The target is a VWA domain-containing protein from Pseudomonadota.

Target sequence: MQYHTNTHGPSEPGFKAGFIKAISEATANGTNQVLLLTDGLQNLQGVISSVLGKAAVKTFEKTREATTGSVTIYLETERIKSIFSKGVIFAPFVSSNLLAVATADYRATDIVYLPWAESELQSYVQNNPASVQL

Starting minibinder: SKKEKEAEQEQDIQNGKDLLLFVAKYYGLDPKESEELLNKIIAAMKKRGIDLEDIALSLFYLMVDIAAAGPAQAKAIAEAFLKELQ

Here is the predicted structure of the unmutated complex.
Amino acid sequence: MQYHTNTHGPSEPGFKAGFIKAISEATANGTNQVLLLTDGLQNLQGVISSVLGKAAVKTFEKTREATTGSVTIYLETERIKSIFSKGVIFAPFVSSNLLAVATADYRATDIVYLPWAESELQSYVQNNPASVQL
Amino acid sequence: SKKEKEAEQEQDIQNGKDLLLFVAKYYGLDPKESEELLNKIIAAMKKRGIDLEDIALSLFYLMVDIAAAGPAQAKAIAEAFLKELQ
């Protein structure tokens, strides 16, 4: 299933809603895996760091995953891969090229998209009419 | 500086608390009760001498576990976490 926020840009509430949705869907569908997808490691700064905290971001930068008793969150970028095998892709602020890759990714059970620009939000909704607004 | 690093780490803890309160609201839990429980959790970790970076990270992991477990289990998970610290 595809999901998108009703916000764009550096929205902390939008990021929080999207991240929580990705975790809850991964549990509900039994995959227990979330892929946090960013264009590069530098994109973990800013809103992502403000919401998740610097300690969590540091963990993602070093080990490329955060494992709890219930869900594992993997980090991938355009160049960095992980052992993520199947689950929910959370794609905050990703480029159109990376979003297209994520949409075609056979590992994805669901995609949660948080656009950066209003035009990106409008384009996504137009191209993905089945996508659910969060 | 050490003071600047500690201030950043305290802000990181506050960010973790804010994220947990957002999850609580998302699940329809009482905001006052949720904040009181989180303050007890943070205070208990500090009393144990857990360094600030690890406190912030623990709150992040707690948030993930609560988000994954859903509204029915959220309070029980947080209470169990606090009990382990005491």

All structures and binding effects here are model predictions, and experiments might show something different.

## Positions 12, 53 and 63

How does D12->E/E53->G/M63->F look for binding? Unremarkable: predicted binding is about the same, so the starting design stays. In binder helix 1, E12 keeps a hydrogen bond to the backbone of target K54 but loses the one to A55. In helix 3, glycine gives up the salt bridge to target K58, while F63 reaches target I20 as well as F19. Gains and losses may cancel.

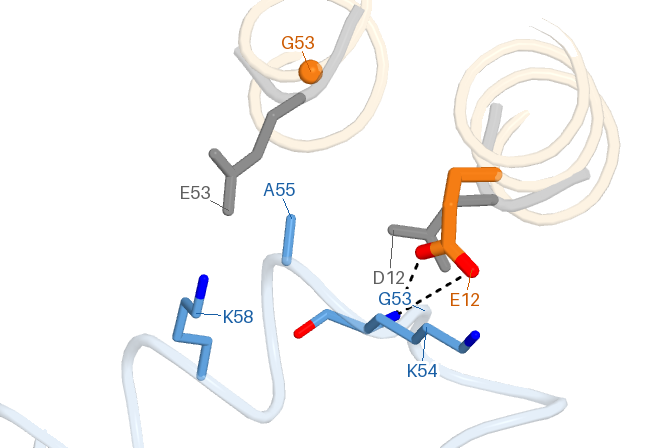
D12->E and E53->G beside target G53, K54, A55 and K58, with old side chains gray, new ones orange and target residues blue. Dashes in these pictures mark polar contacts in a single prediction; the text goes by what most predictions agree on, which may be fewer bonds.

## Positions 22, 64 and 65

Does F22->R/V64->M/D65->N bind less well than the best design so far? Yes, it is predicted to bind far less well. Originally, binder F22 lies against target P13, K16 and I20, V64 against I23, T68 and I73, and D65 hydrogen-bonds to T68. The candidate cannot be placed reliably, so its contacts are unknown. Arginine may suit the largely nonpolar patch poorly, but no replacement is tested alone.

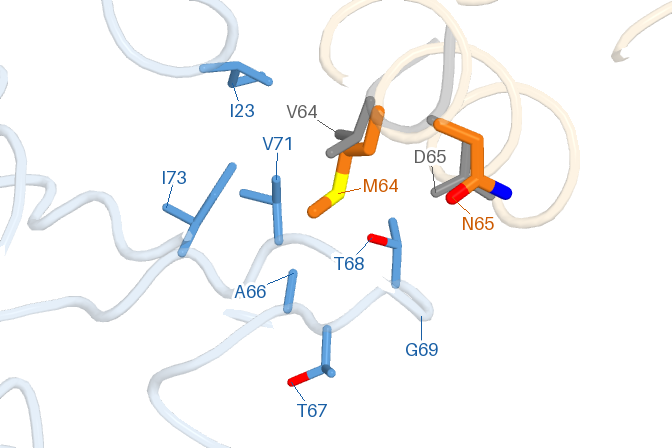
V64->M and D65->N near target I23, T68 and I73.

## Positions 8, 19 and 67

Is E8->R/L19->R/A67->V worth making? Probably not; binding is predicted to fall sharply. Binder E8 forms a salt bridge with target K54, L19 rests on K16, V51 and L52, and A67 meets I23. Again, no trustworthy pose emerges. Both arginines bring positive charge to positions facing target lysines, so repulsion is a plausible contributor.

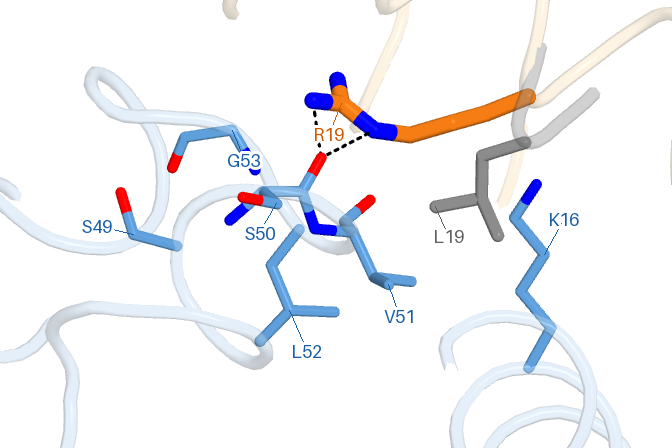
L19->R near target K16, V51 and L52.

## Positions 29, 39 and 64

How does L29->V/N39->D/V64->I look for binding? Promising: predicted binding improves, and this becomes the best design so far. Binder positions 29, in a loop, and 39, in helix 2, make no lasting target contact before or after. I64 keeps valine's contacts with target T68 and I73 but loses I23. The contacts do not explain the gain, which belongs to the three replacements together.

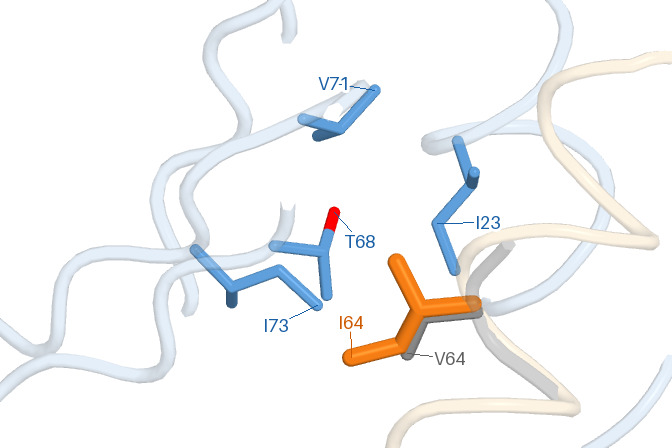
V64->I among target I23, T68, V71 and I73.

## Positions 22, 26 and 60

Does F22->V/Y26->M/F60->L weaken binding? Yes, greatly, by prediction. Binder F22 covers target P13, K16, A17 and I20, whereas valine reaches only I20, which M26 touches as the tyrosine did. Binder F60 nestles among target F19, L52, A56 and F60, but leucine only grazes the first three. Removing three aromatic rings probably leaves too little nonpolar surface buried.

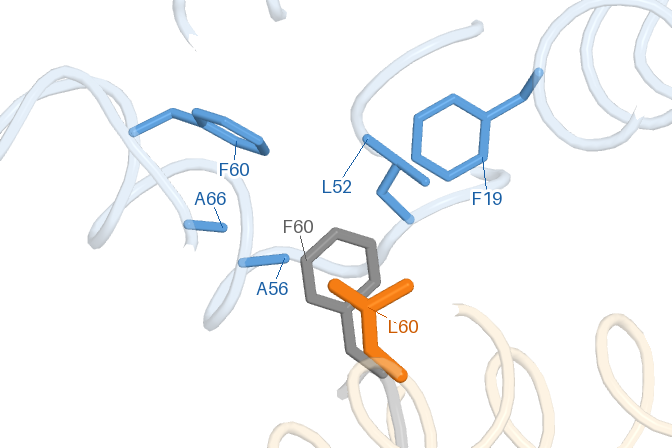
Binder F60->L facing target F19, L52, A56 and F60.

## Positions 27, 57 and 63

Would Y27->W/L57->F/M63->L be worthwhile? Probably not; a large loss of binding is expected. Binder Y27 brushes target I20 and S24, while tryptophan makes no stable contact, and neighboring Y26 loses its hold on I20. F57 and L63 simply retain the old contacts with target A55 and F19. These modest shifts do not clearly account for so large a drop.

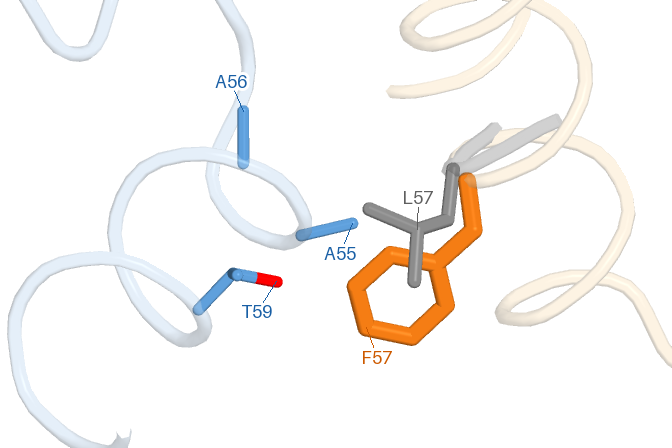
L57->F beside target A55, A56 and T59.

## Position 65

How does D65->Y look for binding? Poor; predicted binding deteriorates. The binder's aspartate hydrogen-bonds to T68 and S70 in a target loop. Tyrosine instead leans on T68 and G69, and binder A68 picks up target V71. The added packing apparently cannot make up for the hydrogen bonds of a short polar side chain.

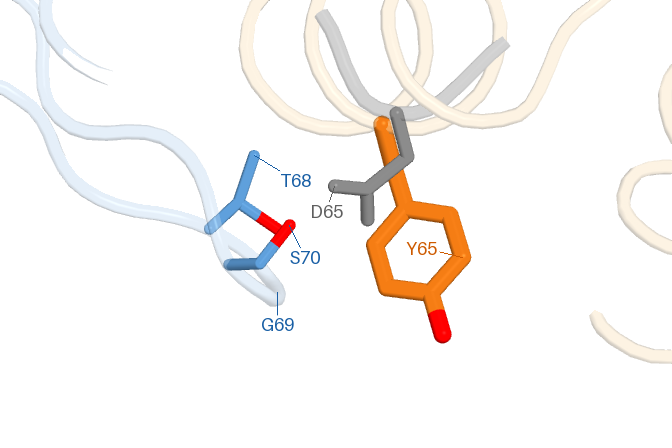
D65->Y beside target T68, G69 and S70.

## Position 63

Does M63->F bind less well than the best design so far? No, it is predicted to bind better, and it is carried forward. Methionine touches only target F19, whereas phenylalanine spans F19, I20 and I23 along a target helix. The broad, rigid ring seems to fill this hydrophobic surface more fully. Its benefit may have been masked in the first candidate by the accompanying replacements.

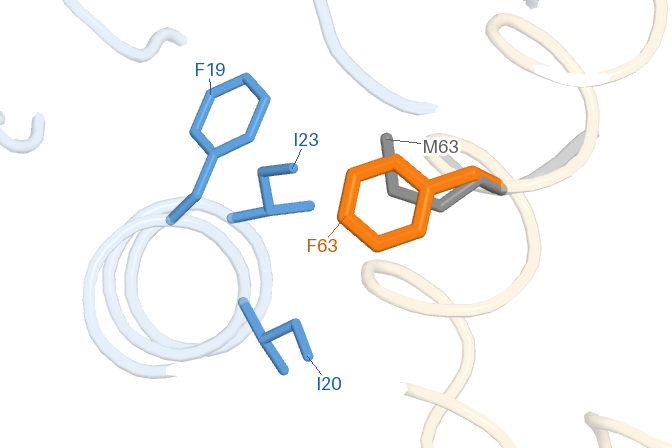
M63->F against target F19, I20 and I23.

## Position 64

Is I64->T worth it? Probably not; predicted binding drops steeply. Isoleucine sits against target T68 and I73, while threonine keeps only I73. Next door, binder D65 loses its packing against target T68 and its hydrogen bond to S70. The smaller, more polar side chain probably underfills this spot and loosens its neighbor's grip.

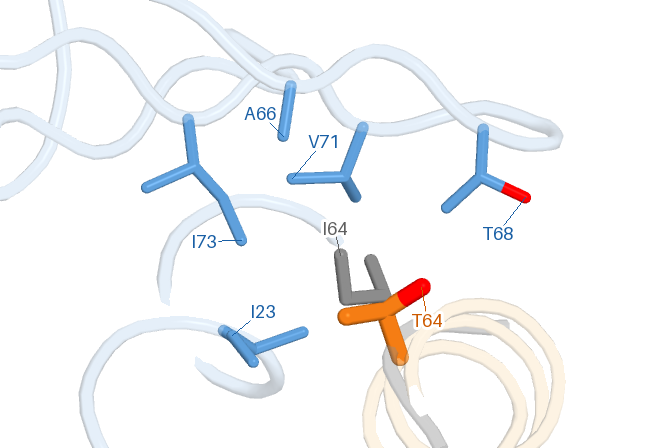
I64->T near target I23, T68 and I73.

## Positions 18, 53 and 64

How does D18->P/E53->Q/I64->T look for binding? Very poor; the modelled loss is large. T64 now hydrogen-bonds to target T68 and touches I73, but neutral Q53 loses the salt bridge to target K58. P18, like the aspartate, only skims target K16, yet proline may distort helix 1, and binder N15 loses its hydrogen bond to the backbone of target S50. I64->T is costly even alone, so the others' shares are unclear.

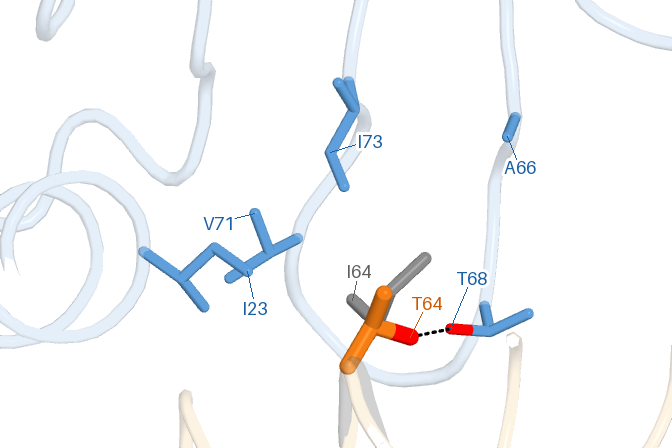
I64->T with target T68, V71 and I73.

## Position 67

Does A67->W weaken binding? Yes, it is predicted to bind much less well. Alanine rests on target I23. Tryptophan adds packing against I20 and hydrogen bonds to S24 and the I20 backbone. However, binder L19, F22 and V23 lose their respective contacts with target K16, P13 and I20. The bulky ring appears to gain its contacts by displacing helix 1.

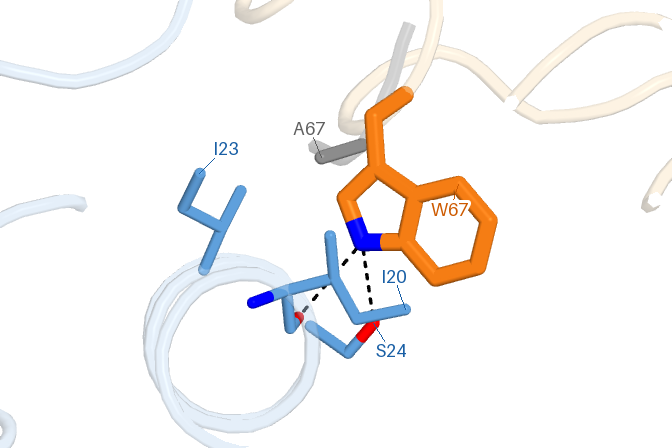
A67->W against target I20, I23 and S24.

## Position 67 again

Is A67->V worth making? Probably not; binding is expected to fall, though less than with tryptophan. Valine touches target I20 as well as I23, but binder D65 loses its hydrogen bond to target S70. Both larger residues fare worse than alanine, suggesting a tight space, and valine is also less suited to a helix.

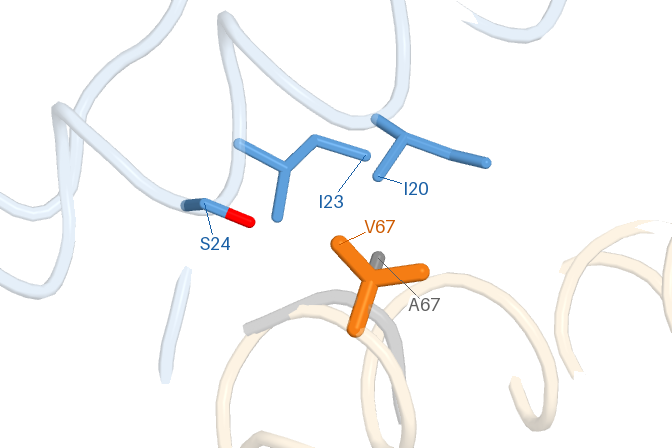
A67->V beside target I20, I23 and S24.

## Position 35

How does E35->D look for binding? Promising: predicted binding improves, making this the best design so far. The replacement shortens an acidic side chain in binder helix 2, and neither version holds a contact with the target. Elsewhere, binder D65 stops packing against target T68, and the backbone of binder A68 loses a hydrogen bond to target T27. Nothing in these contacts explains the gain.

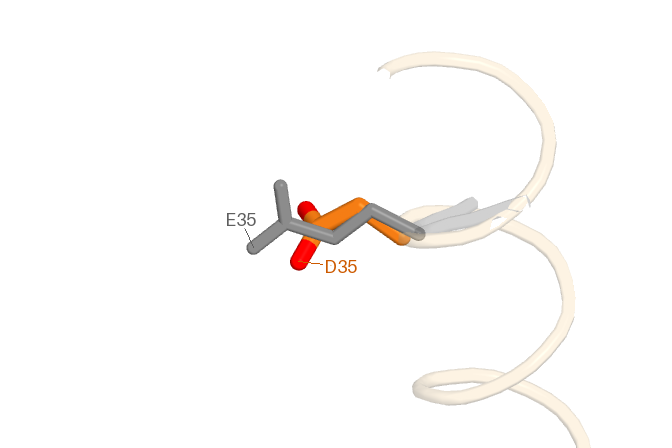
E35->D, with no target residue close enough to be drawn.

## Positions 12, 23 and 53

Does D12->A/V23->I/E53->L bind less well than the best design so far? Yes, far less well in the prediction. Alanine gives up D12's packing on target G53 and K54 and its hydrogen bonds to the K54 and A55 backbone. Leucine loses the salt bridge to target K58, while binder I23 meets target I20 just as valine did. Removing both acidic anchors is the likeliest cause.

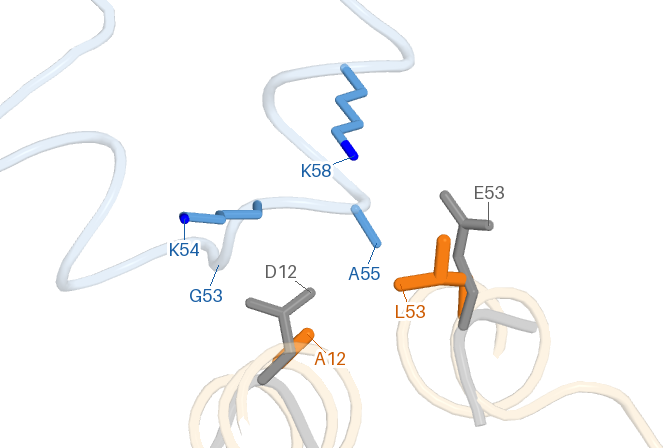
D12->A and E53->L near target G53, K54, A55 and K58.

## Position 57

Would L57->T be worthwhile? Probably not; weaker binding is predicted. In binder helix 3, leucine lies against target A55, which threonine scarcely reaches. A shorter, polar side chain presumably covers this small nonpolar patch less well.

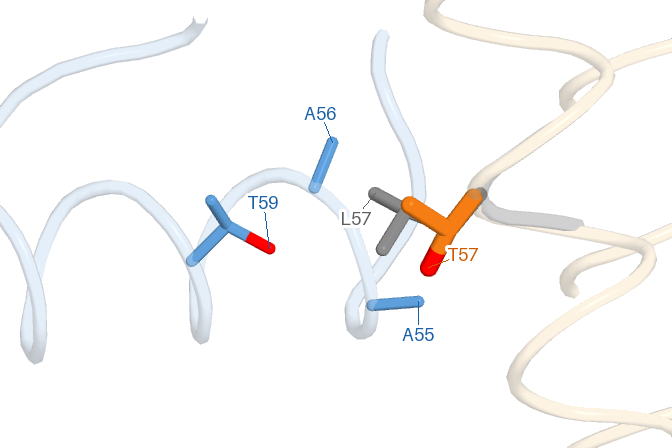
L57->T beside target A55, A56 and T59.

## Position 60

How does F60->L look for binding? Poor; computed binding declines. The binder's phenylalanine fits among target F19, L52, A56 and F60, whereas leucine makes only glancing contact with L52 and A56. Binder F63 also loses target I23. Being hydrophobic seems insufficient here without the ring's size and reach.

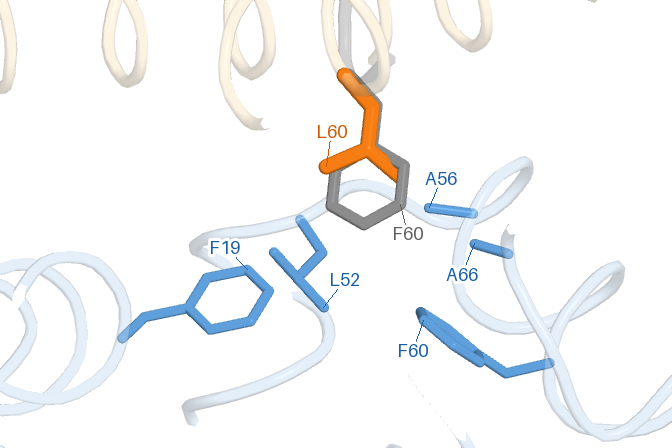
Binder F60->L among target F19, L52, A56 and F60.

## Positions 8, 22 and 63

Does E8->W/F22->V/F63->Y weaken binding? Yes, a large decline is predicted. W8 lies against target K54 but cannot form the salt bridge. V22 keeps target K16 and loses P13 and I20. Y63 retains target F19, I20 and I23, though it brings a hydroxyl to a nonpolar surface. Any of the three could contribute.

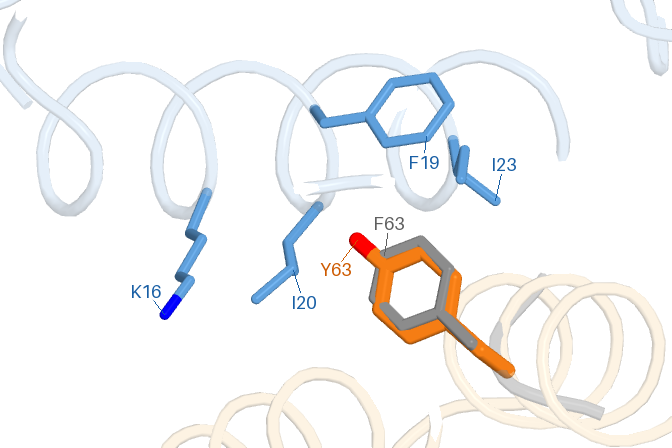
F63->Y near target K16, F19, I20 and I23.

## What the target wants

The best design overall carries L29->V/E35->D/N39->D/M63->F/V64->I and is predicted to bind far better than the start, with a confidently modelled interface.

Final sequence: SKKEKEAEQEQDIQNGKDLLLFVAKYYGVDPKESDELLDKIIAAMKKRGIDLEDIALSLFYLFIDIAAAGPAQAKAIAEAFLKELQ

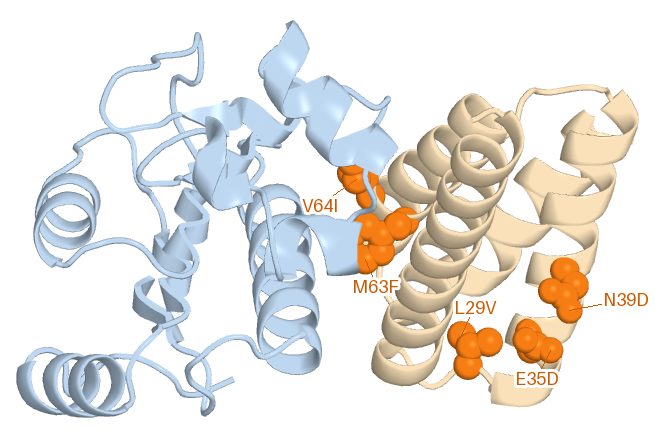
The final complex, with the target pale blue, the binder pale orange and side chains that differ from the start as orange spheres.

The predictions favor a hydrophobic center on binder helix 3: phenylalanine at 60 among target F19, L52, A56 and F60, and phenylalanine at 63 across target F19, I20 and I23. Around it, they prefer nonpolar L57 and I64 to threonine, a small alanine at 67, and D65 hydrogen-bonding to target T68 and S70.

Evidence from combined replacements also favors keeping binder L19, F22 and Y26 against the target helix bearing K16 and I20, along with acidic E8, D12 and E53 facing the target's K54 to K58 stretch. The main things to avoid are shrinking the aromatic anchors, crowding position 67, stripping those acidic groups and setting positive charge opposite the target's lysines.